Target: HemK methyltransferase family member 1 from Daphnia, possibly a single domain of it.

Target sequence: MIHSYRAMLSRIHASALNRHTSGKAVKHLIQCWTKKFEENQVPEAEISIKHIISSILGLQNVTRLDTVRNQILTDDEYHRLLVKTDLRLKRMPVKPETEDLVSIASELVHQLTAEEGNLFKPYCFEIGCGSGAISLALLSKHDKLRCMAIDANPAAVSLSRLNSELLGLADRASFSIAKLEDDGAIHGFSTPDSIKYDILVSNPPYIPTGEISGLEPEIFRYEDHLALDGGPDGTRLIETIIRNSPKWLRGGAFIVLEIDPRQTKIIQLISQDCGSYAGISVRKDCFGVDRFVVLRCK

Starting binder sequence: GSLSSRDVFFLVHIINEATSLLIELASEGVLDEESVDEIYDAAARAIREYFRGSGYGEEIEAILSRIKRAFRRFYERYRRS

Predicted starting complex, target first:
């Protein structure tokens, strides 16, 4: 079904390009697909698409693409491009463990509702909403839930808003372009001071842990109270969320985070050091891997 | 009742792929009414097949109607720009 749908979209794309030949030029396709791979978090997006196009054109290496940058792909070459880019993406719209994230969050919304009573209107805050899939799934399951979600990518926010409208959920969902900074400030977003969220959900980008595994023992022990320098490949965003979430959340609120299983111990230590949390638990995904952390604010 | 998380993820995925293609054809300067209709028809077919026999028929047709209008509005804005 999904494969058949994607194949049909590929044929539609090729047909439109046949009516407008400049759209199938190698240089144009590199530019367009680099952007699409970046939007889908494909590592080394430009190199990836260059390898695919080089393969289709029978070139021995990607440096030869400069010599054919104005070449127009044939219909057959373009169809092969769409098949190979689809295989390279090899993605569901949401990873299977993201379904588990929604299931955990939904369980916690039920728990909060049971504790607070039938007049309770839970309010979820999502950091890094992407296409809006997590918030929209929660809204579909919980008719009293409201969601506020942010993403630094304007395209993600536009897509989330569109999806909310198409699914008939827009009146309970707000999406804003905003970025959480290392100091806990959220730029581009303003919440009324009287609003405290009941649950925070985040699925930050998956990051290799190589720098963490290379730390010297005394540096690791000394820096338990300092943020580990994870940069784009570590725990920095997760630590920022954990350290700063209590100022956005009410007492007794929950935080649900997707994590790398190798970060579990460090995240537990950061949470304990904060002093703001009454409880922390590690939860497994549908594959039995430690994938989530649930925190409860004091 | 209510759509499951998996149902919502499926809908978001179909919509994302369709809107990505609309945007790409627009950025390439090759978007036309035939493409918009074909993209909608492909999305509608996929969604109807997924929900065949599910009991959500009325809700799915409401969603499809909103998708159709959204794609038409996207095309109208593209034409005027």

All structures here are computed, and every statement about binding is a prediction from a modelled interface, not a measurement.

## Trial 1: positions 8, 16, 32 and 50

The edits are Val8Met, Asn16His, Asp32Trp and Tyr50Phe. In the starting binder, the first incumbent, Val8 rests on target Leu136 and Ala137, and Asn16 touches target Leu159 and hydrogen-bonds to Asn163. Asp32 forms a salt bridge with target Arg19, and Tyr50 lies against target Met1.

Together, the edits are predicted to impair binding severely. The variant cannot be placed reliably on the target, so its contacts are unknown and no single edit can be blamed.

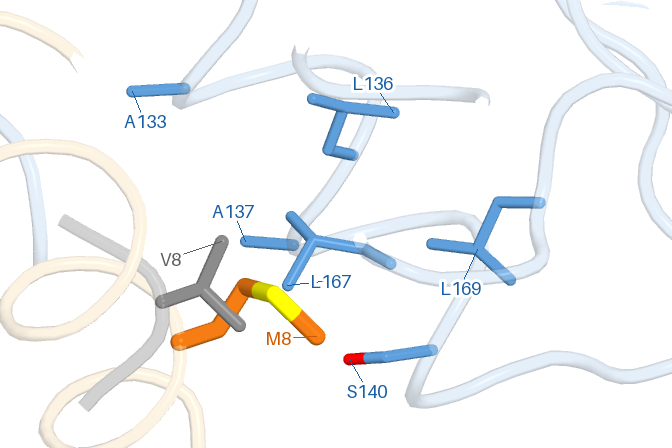
Val8Met near target Leu136, Ala137 and Leu167, with the old side chain gray, the new one orange and target residues blue. In every panel, a dashed line is a polar contact in that particular model; the description keeps to bonds found in a majority of the models.

## Trial 2: position 70

Ala70Ile enlarges a residue in binder helix 3 that only grazes target Leu162 and Leu166.

Binding is expected to fall far below the incumbent's. Ile70 does contact both leucines, but binder Ile63 loses target Leu167. The branched side chain may push the helix out of position.

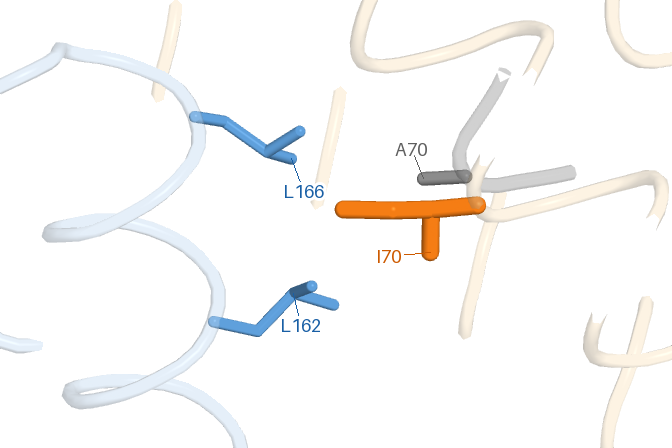
Ala70Ile beside target Leu162 and Leu166.

## Trial 3: position 67

Ile67Val removes one carbon from a helix 3 side chain that rests on target Leu166.

Predicted recognition of the target is poorer than the incumbent's. Val67 still reaches Leu166, but probably covers less of its nonpolar surface.

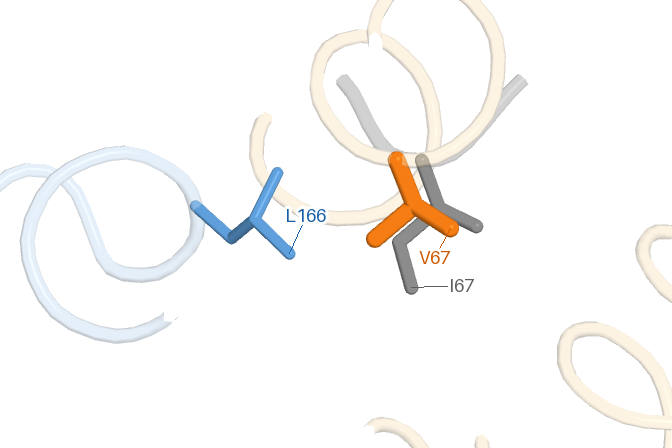
Ile67Val beside target Leu166.

## Trial 4: position 43

Ala43Thr adds a hydroxyl and a methyl group in binder helix 2, where the alanine sits against target Tyr5.

Predicted affinity is about unchanged, and the incumbent stays. Thr43 keeps the contact and adds a hydrogen bond to Tyr5, while binder Ile14 gains target Ile2 and binder Arg45 loses target Met8. The new bond may do little more than replace bonds to water.

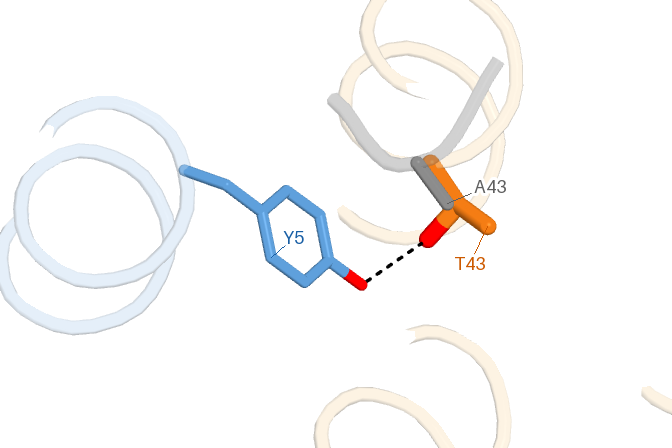
Ala43Thr beside target Tyr5.

## Trial 5: position 3

Leu3Glu puts a charge in the binder's N-terminal loop, where Leu3 makes a backbone hydrogen bond with target Ser140.

The modelled effect on binding is a large reduction. Glu3 has no lasting contact with the target, and binder Asn16 loses its hydrogen bond to target Asn163. Glutamate may prefer water and draw the loop away, so even a backbone bond can depend on the side chain.

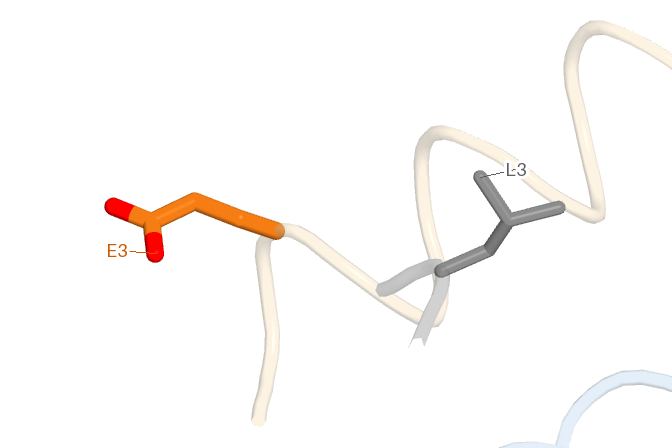
Leu3Glu, with the old binder laid onto the new pose and no target residue close enough to draw.

## Trial 6: position 66

Arg66Tyr replaces a helix 3 arginine that lies along target Leu166 and hydrogen-bonds to its backbone.

This edit is predicted to weaken binding sharply, and no dependable binding pose emerges. A rigid ring probably cannot copy arginine's combination of a flexible nonpolar stem and a hydrogen-bonding tip.

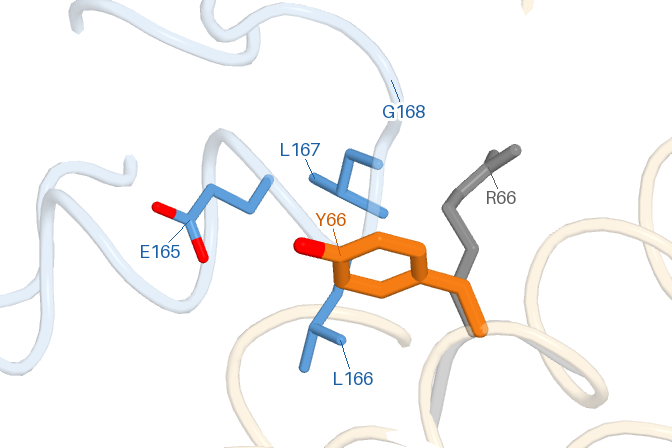
Arg66Tyr near target Glu165, Leu166, Leu167 and Gly168, with the variant laid onto the earlier design's pose.

## Trial 7: position 5

Ser5Asp adds a negative charge at the start of binder helix 1, where serine only brushes target Val102, Ala137 and Lys141.

Binding is expected to decrease greatly relative to the incumbent. Yet Asp5 contacts Val102 and forms a salt bridge with Lys141, and binder Glu28 gains another with target Lys36. These contacts do not explain the loss, though stripping water from a carboxylate beside nonpolar Val102 may be costly.

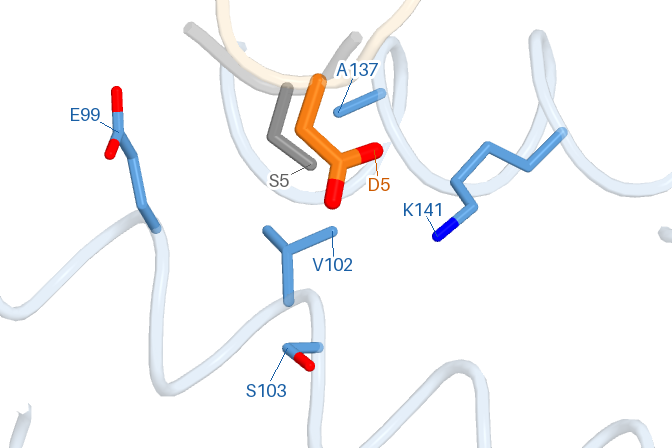
Ser5Asp near target Glu99, Val102, Ala137 and Lys141.

## Trial 8: position 9

Phe9Glu replaces a ring in binder helix 1 that nestles among target Val94, Thr98, Glu99, Val102, Ala133 and Ala137.

Modelled recognition is far poorer than the incumbent's, and the variant's placement is uncertain. The edit likely leaves a largely nonpolar pocket underfilled while bringing a negative charge close to target Glu99.

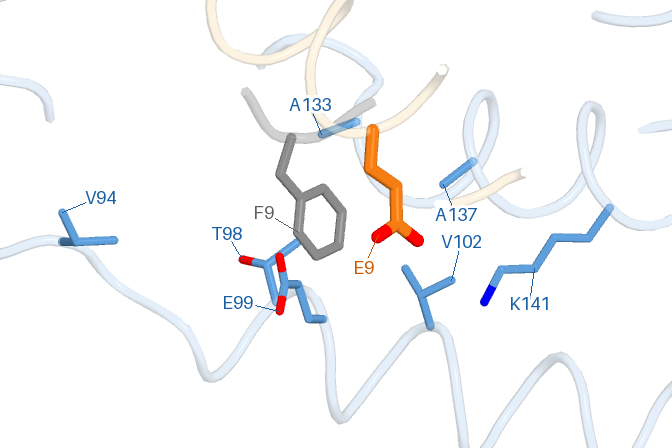
Phe9Glu among target Val94, Thr98, Glu99, Val102, Ala133 and Ala137.

## Trial 9: position 10

Phe10His changes the next ring along helix 1, which covers target Met1 and Ile2.

Predicted affinity turns out much lower. His10 holds no consistent contact with the target, probably because its smaller, more polar ring is a poor partner for two hydrophobic side chains.

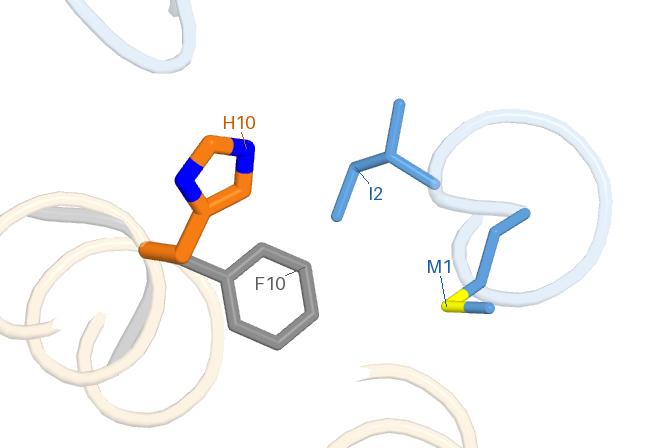
Phe10His beside target Met1 and Ile2.

## Trial 10: position 67

Ile67Glu places an acid where the incumbent's isoleucine meets target Leu166.

The computed effect on binding is a reduction. Glu67 still touches Leu166, while binder Ala18 gains a backbone hydrogen bond with target Tyr5 and binder Thr19 reaches target Leu159. As with valine, the contact survives but probably offers less nonpolar surface than isoleucine does.

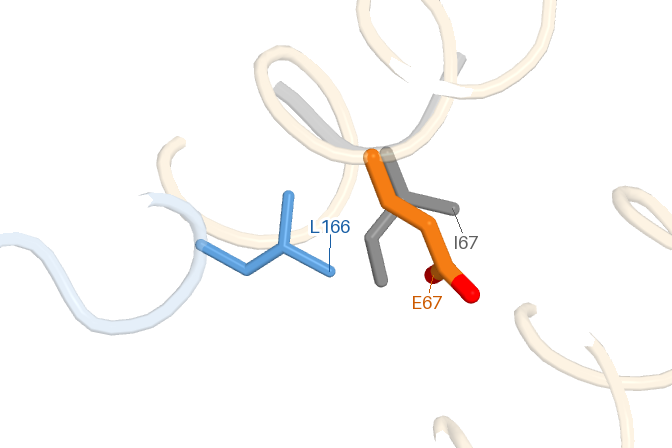
Ile67Glu beside target Leu166.

## Trial 11: positions 9, 21, 30 and 66

The edits are Phe9Leu, Leu21His, Val30Ile and Arg66Trp. Phe9 fills the pocket around target Val102, and Leu21 rests on target Leu9, Ile12 and His13. Val30, in a loop, touches target Ala16, Leu17 and His20, and Arg66 bonds to the backbone of target Leu166.

The set is predicted to impair binding greatly, and it yields no trustworthy pose. The earlier losses at positions 9 and 66 make those edits suspects, but none is tested alone.

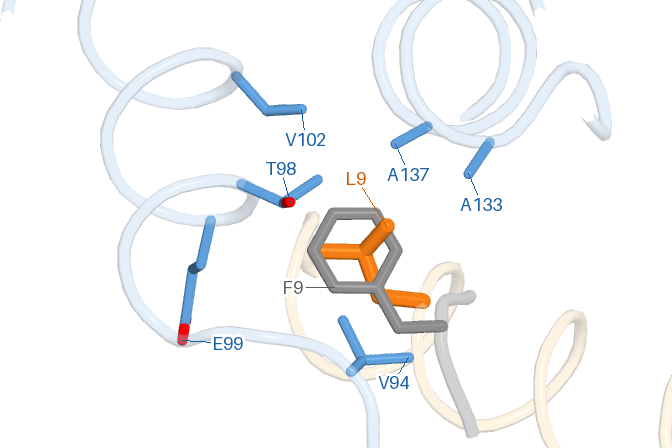
Phe9Leu among target Val94, Thr98, Glu99, Val102, Ala133 and Ala137.

## Trial 12: position 24

Glu24Gln removes the charge from a helix 1 residue that lies against target His13.

Binding is expected to increase, and the variant becomes the incumbent. Gln24 now contacts target Lys36. Binder Glu28 settles against target His13, binder Ala18 gains a backbone hydrogen bond with target Tyr5, and binder Ile63 loses target Leu167. A neutral amide may be easier to bury than a carboxylate, though the contacts give no clear cause.

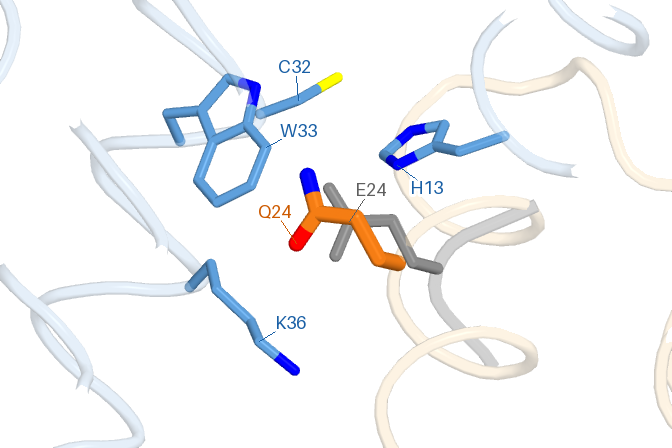
Glu24Gln near target His13, Cys32, Trp33 and Lys36.

## Trial 13: positions 5, 25 and 38

The edits are Ser5Pro, Leu25Phe and Glu38Gln. Ser5 skims target Val102, Ala137 and Lys141. Leu25, in helix 1, rests on target His13 and Ala16, and Glu38, in helix 2, touches target Ile12.

Predicted recognition improves over the incumbent's, and all three edits carry forward. Pro5 sits against target Val102 and Lys141, Phe25 against target Ile12 and His13, and Gln38 still against Ile12. Binder Thr19, Leu21 and Gln24 lose target Leu162, Ile12 and Lys36, respectively.

Proline suits the start of a helix and, unlike aspartate, meets Val102 with a nonpolar side chain. The larger ring and neutral amide may likewise suit Ile12, but the gain belongs to the set.

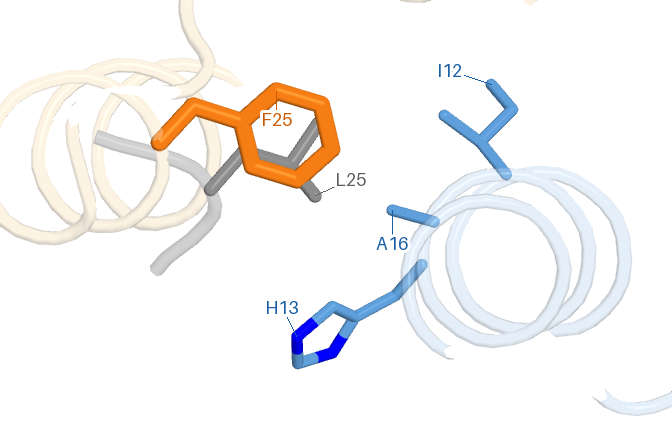
Leu25Phe beside target Ile12, His13 and Ala16.

## Trial 14: position 28

Glu28Leu makes a helix 1 residue nonpolar. In the current incumbent, the glutamate has only marginal contact with target His13.

Computed affinity stays about level, so the edit is not kept. Leu28 reaches target Cys32, a contact that may be too peripheral to matter.

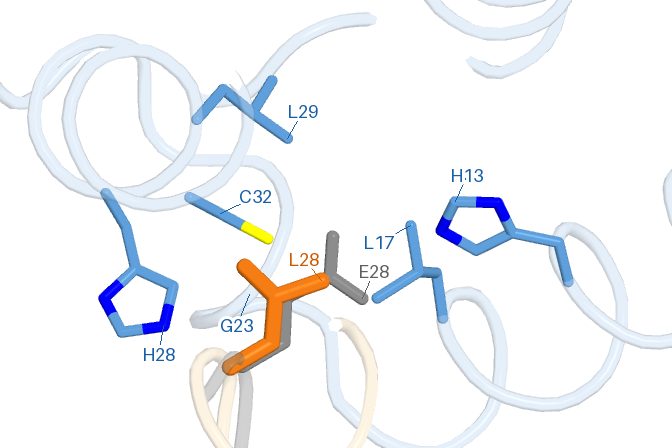
Glu28Leu near target His13, Leu17, Leu29 and Cys32, with the old binder laid onto the new pose.

## Trial 15: positions 17, 20, 59 and 65

The edits are Glu17Tyr, Ser20Asp, Glu59Gln and Ser65Ala. Glu17, in helix 1, touches target Tyr5 and forms a salt bridge with target Arg6. The other three residues have no persistent target contact.

The predicted effect on binding is an improvement, and all four edits are kept. Tyr17 lies against target Tyr5, Arg6 and Lys90 and hydrogen-bonds to target Asp86, while Asp20, Gln59 and Ala65 stay off the interface. Tyrosine is the likeliest contributor, since its ring can cover the stems of arginine and lysine while its hydroxyl reaches the acid. However, no variant separates it from the other edits.

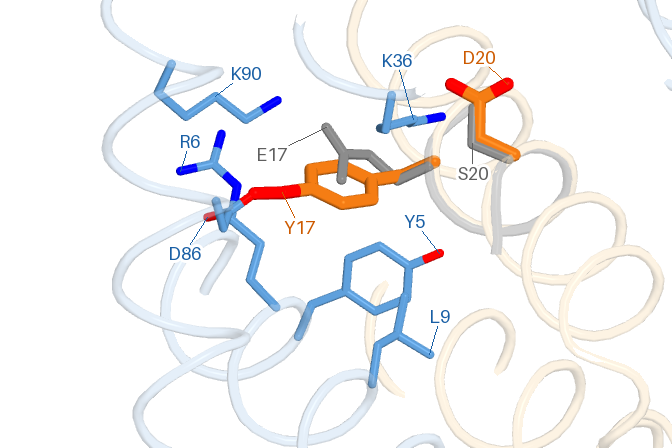
Glu17Tyr and Ser20Asp near target Tyr5, Arg6, Asp86 and Lys90, with the old binder laid onto the new pose.

## The final design

The best design carries Ser5Pro, Glu17Tyr, Ser20Asp, Glu24Gln, Leu25Phe, Glu38Gln, Glu59Gln and Ser65Ala. It is predicted to bind far better than the starting binder, through a confidently modelled interface.

Final binder sequence: GSLSPRDVFFLVHIINYATDLLIQFASEGVLDEESVDQIYDAAARAIREYFRGSGYGEQIEAILARIKRAFRRFYERYRRS

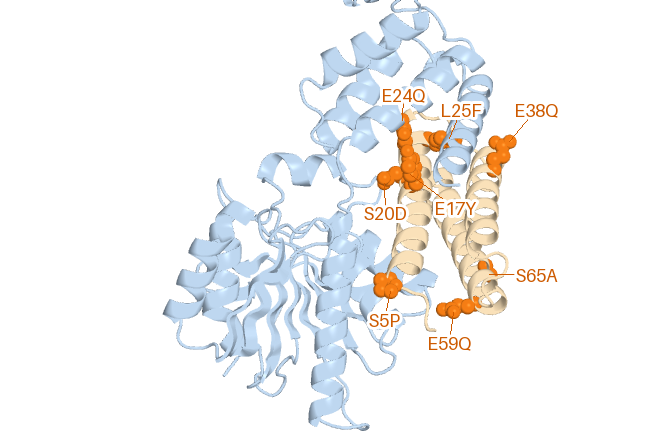
The whole final complex, with the target pale blue, the binder pale orange and side chains that differ from the start as orange spheres.

## What the target wants

Binder helix 1 carries most of the interface. The predictions favor large nonpolar rings at position 9, in the pocket around target Val102, and at position 10, over target Met1 and Ile2. They also favor Leu3 in the N-terminal loop and a neutral Gln24 near target His13. Around target Leu166, they favor Arg66 for its backbone bond, a full-sized hydrophobic Ile67 and a small Ala70.

Pro5 on target Val102, Phe25 on target Ile12, His13 and Ala16, and Tyr17 reaching target Asp86 are supported only as parts of sets. The final model also retains binder Arg6 paired with target Glu99, binder Asn16 bonded to target Asn163, and helix 2 against target Met1, Tyr5 and Met8, though none of these is tested alone.

The predictions argue against acids at binder positions 3, 5, 9 and 67, histidine at 10, an aromatic ring at 66, a shorter side chain at 67 and added bulk at 70. An extra hydrogen bond, salt bridge or nonpolar contact does not by itself raise predicted affinity.